# Designing a nanobody against a Planctomycetia SCP domain

The target was an SCP domain-containing protein from Planctomycetia, possibly just one domain of the full protein. The site was made mostly of loops, with a short stretch of helix and two strands alongside.

Target sequence: MQSSGVQHTSYHSGSYSPVVQATTSSHSSGGIRNVLGMLNSQRARQGVRQLTFDPSLQAVAQRRAQKMASMGLKNHPPGSFSPGRYEGVGWSSSYAPRGVSACYTSDPNMRYAGAAMATGRDGVYFAVVYR

Starting nanobody, numbered sequentially rather than by an antibody scheme: QVQLQESGGGLVQPGGSLRLSCAASGDIDSIFAVGWYRQSPGKQRELVATITNQGYTKHVYSVKGRFTISRENAKNAWYLQMNSLKPEDTGVYYCHAVDDFFERSWGQGTQVTVSS

Here is the predicted structure of the unmutated complex.
């Protein structure tokens, strides 16, 4: 049975956070299904063109964000983000962030993207992969 | 969308305890994170604690060690256990949910008053 969510729960920056690790395989991988939507709302408020979803870039962004969260790494993880040509990464201490925190989020020359976030012990990690 | 309803507030003496409950209905499976916020008179709503659908939690410094956020997996409910209450904890406590599309929902709030 996929349980899970069961557990418990908590974190950060030096705090004790007993965490019940939920059954979260699919939720961990894609905990937020519309990070690109959040980014596009942010871009719209800044007058910047909308990014077009690309499934290959999305898959890469998901893996990149998950790697960052597992390592606690607030910078670009090692390894390729092909077929993306550019990557922006970031981190937020909030589990309910109000926007995507990453490089290139306002760059008007970007056309296609995937965007993901993954939860870590100290907040959420963002990866946006563009081409 | 989800609908949220808080309960469990009340009047309590300093040092006492309360347990707030947040009941959710609607598209519960889409909830990514639940938080408790509080609002003292004349102030803005402030975060108190959050818990994700993966079970990670955070508590703000002023309540760390005294308050614990949790979720009841057999029910569509989240809790804030509040121990060692102080007068400065007085306020309206709101449950807040964010879903997988970053849509946010708020409950109506429950009053907590800590006074001798």
């Amino acid at each position: 049975m996929q349980s899970s969510g069961v557990q418990h729960t908590s974190y950060h920056s030096g705090s004790y956070s007993p965490v019940v690790q939920a059954t979260t395989s699919s939720h961990s991988s894609g905990g937020i299904r519309n990070v690109l939507g959040m980014l596009n709302s942010q871009r719209a408020r800044q007058g910047v063109r909308q990014l077009t979803f690309d499934p290959s870039l999305q898959a890469v962004a998901q893996r990149r964000a998950q790697k960052m969260a597992s390592m606690g790494l607030k910078n670009h993880p090692p390894g390729s983000f092909s077929p993306g040509r550019y990557e922006g990464v970031g981190w937020s201490s909030s589990y309910a962030p109000r926007g995507v925190s990453a490089c290139y989020t306002s760059d008007p020359n970007m056309r296609y993207a995937g965007a993901a976030m993954a939860t870590g012990r100290d907040g959420v990690y963002f990866a946006v992969v563009y081409r | 969308q989800v609908q949220l309803q808080e309960s469990g507030g009340g009047l309590v003496q300093p040092g006492g305890s309360l347990r707030l409950s947040c009941a959710a209905s609607g598209d519960i499976d889409s909830i990514f994170a639940v938080g408790w916020y509080r609002q003292s008179p004349g102030k803005q709503r402030e975060l108190v604690a959050t818990i994700t659908n993966q079970g990670y939690t955070k508590h703000v410094y002023s309540v760390k060690g005294r308050f614990t956020i949790s979720r009841e997996n057999a029910k569509n409910a989240w809790y804030l256990q509040m121990n060692s209450l102080k007068p400065e904890d007085t306020g309206v406590y709101y449950c807040h949910a964010v879903d997988d599309f970053f849509e946010r929902s708020w409950g109506q709030g429950t009053q907590v008053t800590v006074s001798s």

All structures and binding outcomes here were predicted by computer, and none was measured. Each mutant was compared with the working design, meaning the best one up to that point.

## CDR1 and CDR2 beside the target's strands

F32Y scored below the starting design. The binder's F32, in CDR1, had rested against the target's I32 and M117, a greasy pair well suited to a phenyl ring. The tyrosine mutant could not be placed with confidence, so perhaps the added hydroxyl found no partner in this arrangement.

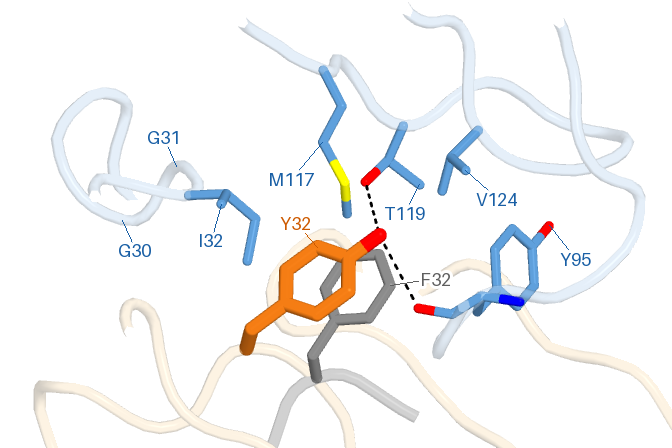
F32Y near the target's I32, Y95 and M117, with the old side chain gray, the new one orange and target residues blue. Throughout, dashed lines are the polar contacts of just the one model drawn; the text counts only contacts that most of the models share.

The double swap F32R/Y56D came in far below the start, with no reliable pose. Besides disturbing position 32, it removed a CDR2 tyrosine that had lain against the target's Y95, T119, G120 and R121. Two packing rings became charged groups, which are costly to bury, but either swap could have done the damage.

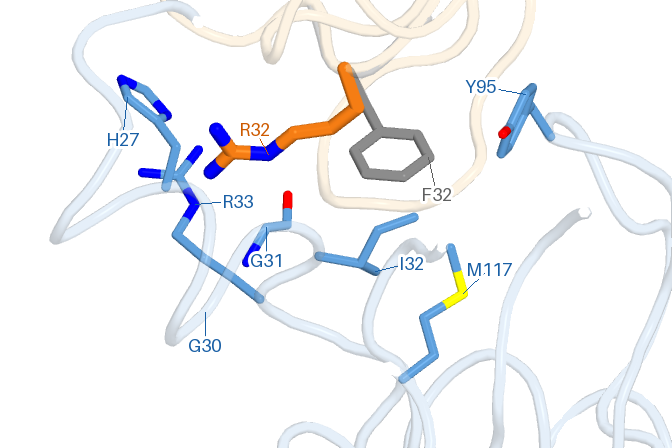
F32R laid onto the earlier pose, near the target's I32, R33 and M117.

G55P also scored far below the start. The binder's G55 had made no steady contact, so lost packing did not explain the uncertain pose. Glycine permits backbone angles that proline cannot reach, and the CDR2 turn may have needed them.

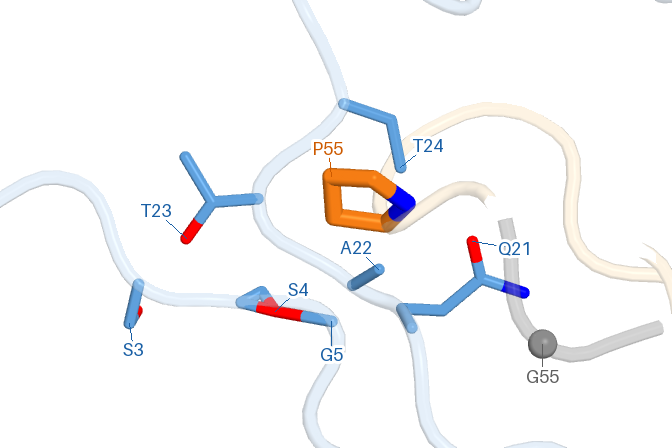
G55P laid onto the earlier pose, with the target's S3 to G5 and Q21 to T24.

## CDR3 along the target's helix and the P97 loop

F101N scored above the start and became the working design. In CDR3, F101 had simply leaned on the target's N34, whereas N101 formed a hydrogen bond with it. An amide is a natural partner for another amide, although the pose also shifted, so the gain may have involved more than that bond.

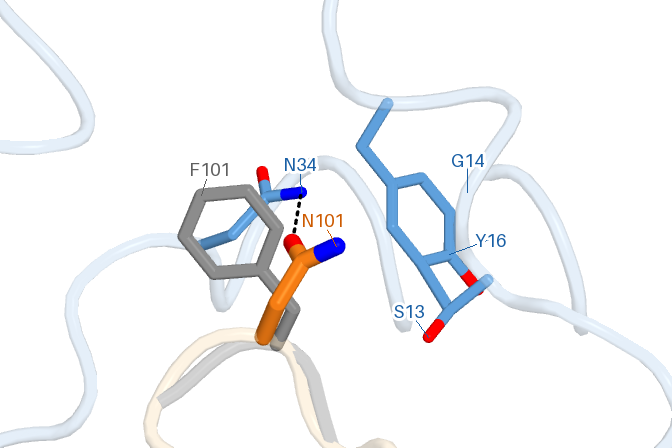
F101N near the target's Y16 and N34, with the old binder laid onto the new pose.

F102W/R104Y scored above that design and was carried forward. The binder's F102 had contacted the target's I32, N34, V35, M38 and M117. W102 kept I32, V35 and M38, gave up M117, and reached P97, R98, G99 and F126, while also hydrogen bonding to the N34 backbone. Its larger ring seemed to span this mostly hydrophobic patch more fully.

Meanwhile, the binder's R104 had sat close to the target's R98, positive against positive. Y104 removed that pairing while still touching R98 and bonding to the A96 and P97 backbone. Elsewhere, the binder's F32 picked up the target's G31 and Y95, and its D100 gained a hydrogen bond to the R33 backbone. Both swaps made chemical sense, but their contributions could not be separated.

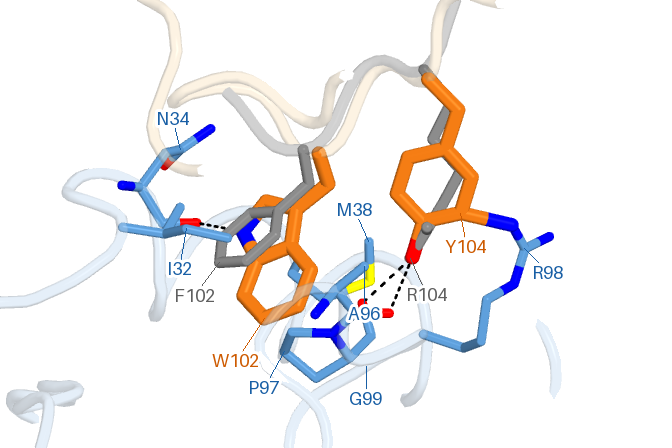
F102W/R104Y among the target's I32, N34, M38, P97 and R98.

## CDR2 and CDR3 on either side of the target's Y95

With T57L/W102F, the score fell far below the working design and the pose became unreliable. The binder's T57 had only grazed the target's Y95, while W102 had been broadly engaged. Losing the indole was a plausible cause, but phenylalanine had been workable there earlier, and the leucine could also have upset CDR2.

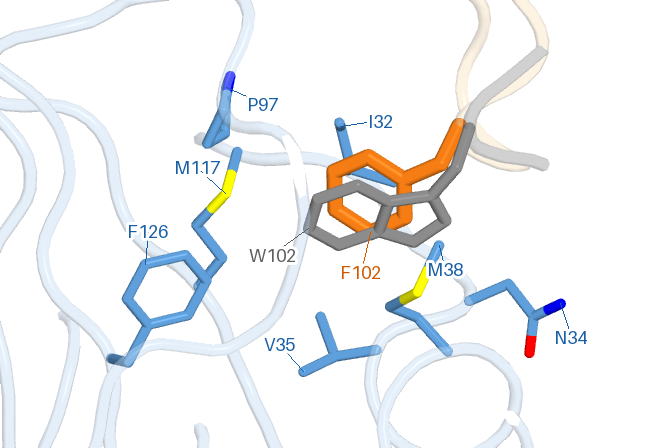
W102F laid onto the earlier pose, near the target's V35, M38, P97 and F126.

T52M landed far below the working design too. The binder's short, branched T52 had been tucked against the target's Y95. No dependable complex emerged with methionine, whose longer chain may not have fitted beside that ring.

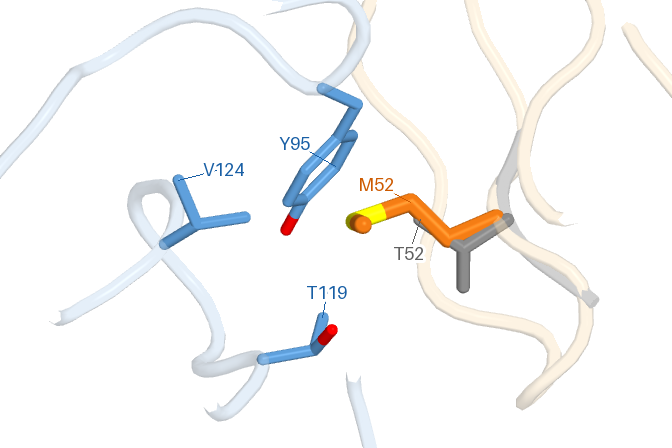
T52M laid onto the earlier pose, beside the target's Y95, T119 and V124.

Y104L scored far below the working design and left the binding mode unresolved. Leucine has no polar side-chain group, whereas both arginine and tyrosine had hydrogen bonded to the target's A96 and P97 backbone from this position. That suggested the loop needed a long side chain able to donate a hydrogen bond.

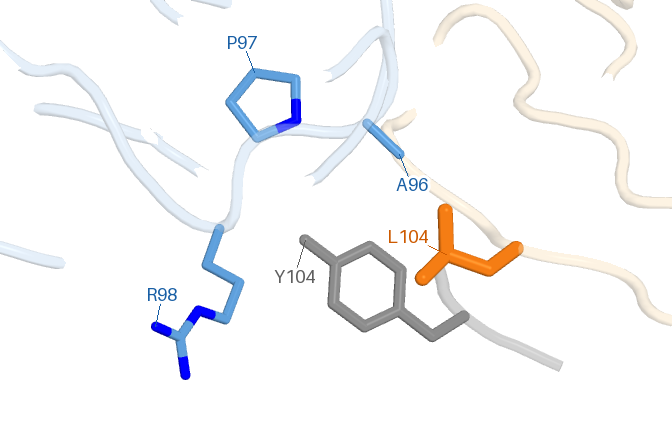
Y104L next to the target's A96, P97 and R98.

K58I put the score far below the working design. The binder's K58 had run along the target's Y95 and bonded to the backbone of S93 and D122. Isoleucine offers hydrocarbon but neither lysine's reach nor its amino group, which probably explained why no convincing pose was found.

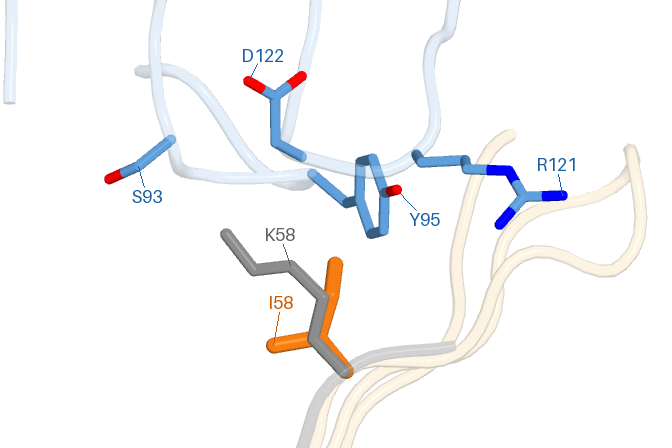
K58I laid onto the earlier pose, near the target's S93, Y95 and D122.

The pair W102F/Y104Q scored far below the working design, again without a trustworthy pose. It shrank the ring facing the target's helix and removed the one beside R98. Glutamine can donate hydrogen bonds but may have been too short to reach the P97 backbone. With two swaps at once, the blame stayed uncertain.

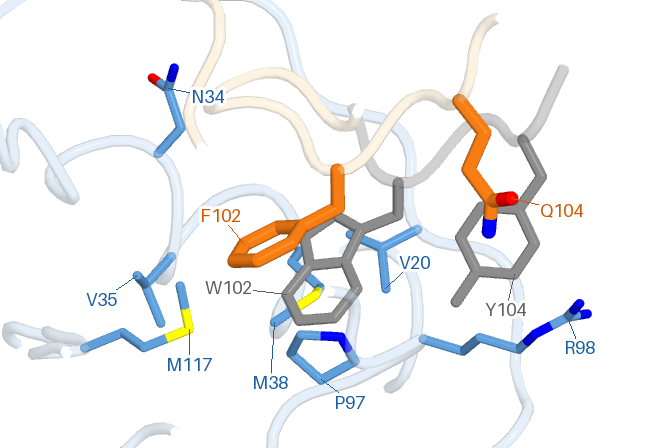
W102F/Y104Q near the target's V35, M38, P97 and R98.

## CDR1 between the target's I32 and Y95

F32D/T57R ended up far below the working design and could not be positioned reliably. By now the binder's F32 was surrounded by the target's G31, I32, Y95, M117 and V124, an unlikely home for a small, charged aspartate. The arginine at 57, at the edge of the Y95 contact, may have added to the loss.

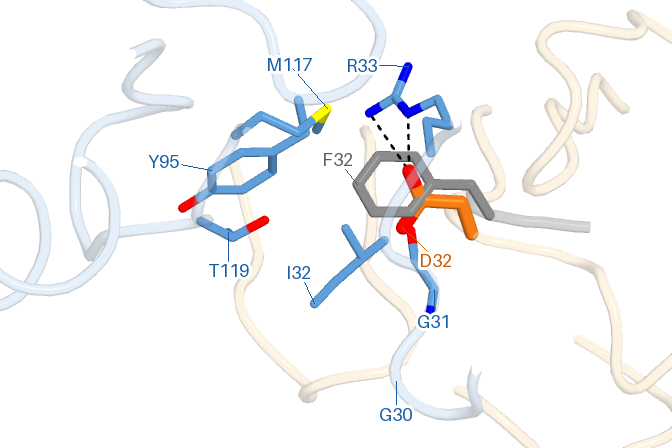
F32D near the target's I32, R33, Y95 and M117.

A33L scored far below the working design. The methyl group of the binder's A33 had touched the target's Y95, and with leucine the prediction no longer settled on a clear complex. There may have been too little room for the extra carbons.

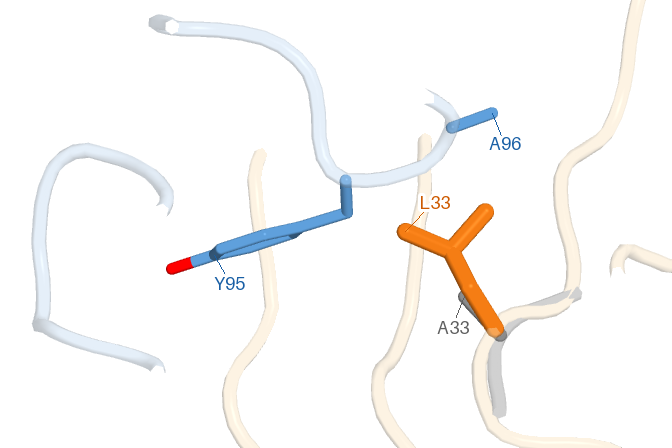
A33L laid onto the earlier pose, beside the target's Y95 and A96.

A33W likewise scored far below it, with an uncertain pose. Tryptophan might in principle have stacked on the target's Y95, but the poor results with both larger residues pointed to a tight space at position 33.

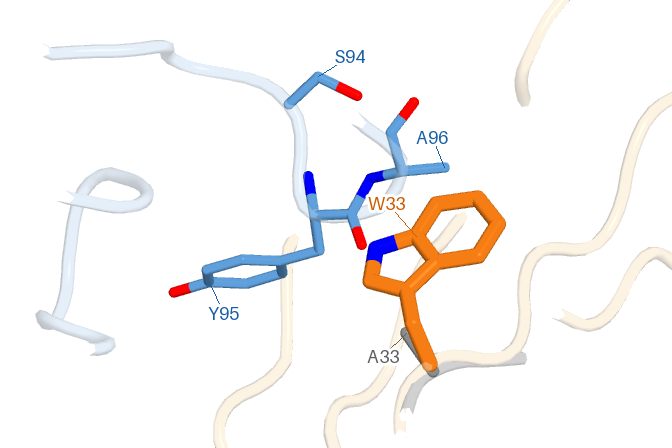
A33W laid onto the earlier pose, beside the target's S94, Y95 and A96.

F32Y, tried again on the current background, scored above the working design and replaced it. Y32 kept the target's G31, I32, Y95 and M117, let go of V124, and added G30 and T119, hydrogen bonding to the latter. The binder's Q54 also began to touch T119 and to bond with both it and the S29 backbone. In exchange, D100 lost its extra bond to the R33 backbone, and W102 lost its N34 backbone bond and its R98 contact.

This same swap had scored below the starting design. Only the three CDR3 swaps distinguished the two backgrounds, so they had presumably reseated the nanobody in a way that gave the hydroxyl a partner.

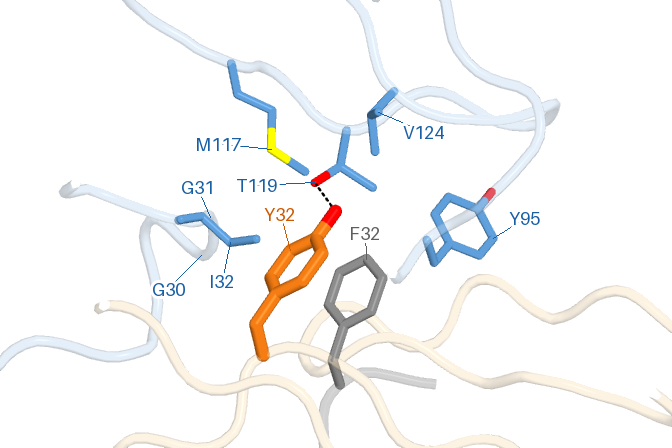
F32Y among the target's G30, I32, Y95, M117 and T119.

Y32N scored far below the new working design. The binder's N32 touched only the target's I32, and both Y32's and Q54's hydrogen bonds to T119 disappeared. W102 picked up M117, evidently without making up the difference. A polar group alone seemed insufficient without a ring to fill the space and carry it to T119.

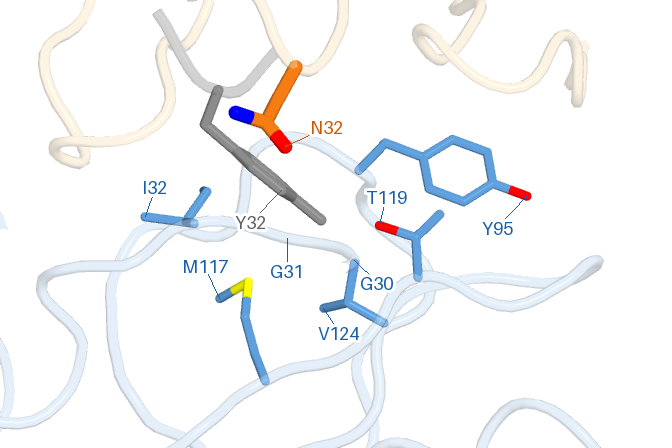
Y32N among the target's G30, I32, Y95, M117 and T119.

## The whole interface

The best design carried F32Y/F101N/F102W/R104Y. It scored far above the start, and its interface was predicted with confidence.

Final sequence: QVQLQESGGGLVQPGGSLRLSCAASGDIDSIYAVGWYRQSPGKQRELVATITNQGYTKHVYSVKGRFTISRENAKNAWYLQMNSLKPEDTGVYYCHAVDDNWEYSWGQGTQVTVSS

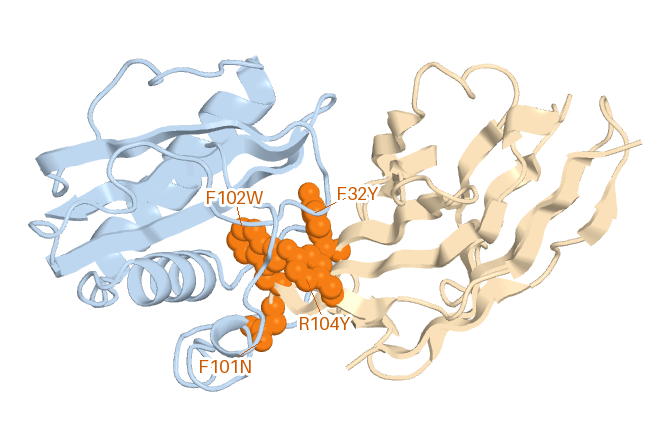
The final complex, with the target pale blue, the binder pale orange and the side chains that differ from the start as orange spheres.

In CDR3, the predictions favored a small amide at 101 facing the target's N34. They also favored, as a pair, tryptophan at 102 across I32, V35, M38 and F126, and tyrosine at 104 bonding to the P97 backbone without bringing a positive charge near R98. The binder's D100 formed a salt bridge with the target's R33 in both the first and final models, though it was never varied.

At binder position 32, they favored an aromatic ring against the target's I32 and M117, with tyrosine preferred only once CDR3 had been changed. Around the target's Y95, they favored keeping the binder's compact A33 and T52, the flexible G55, and K58 with its backbone hydrogen bonds. Y56 also lay on this patch but was never swapped alone. The predictions argued against extra bulk at 33 or 52, proline at 55, purely hydrophobic replacements at 58 or 104, and a small polar residue at 32.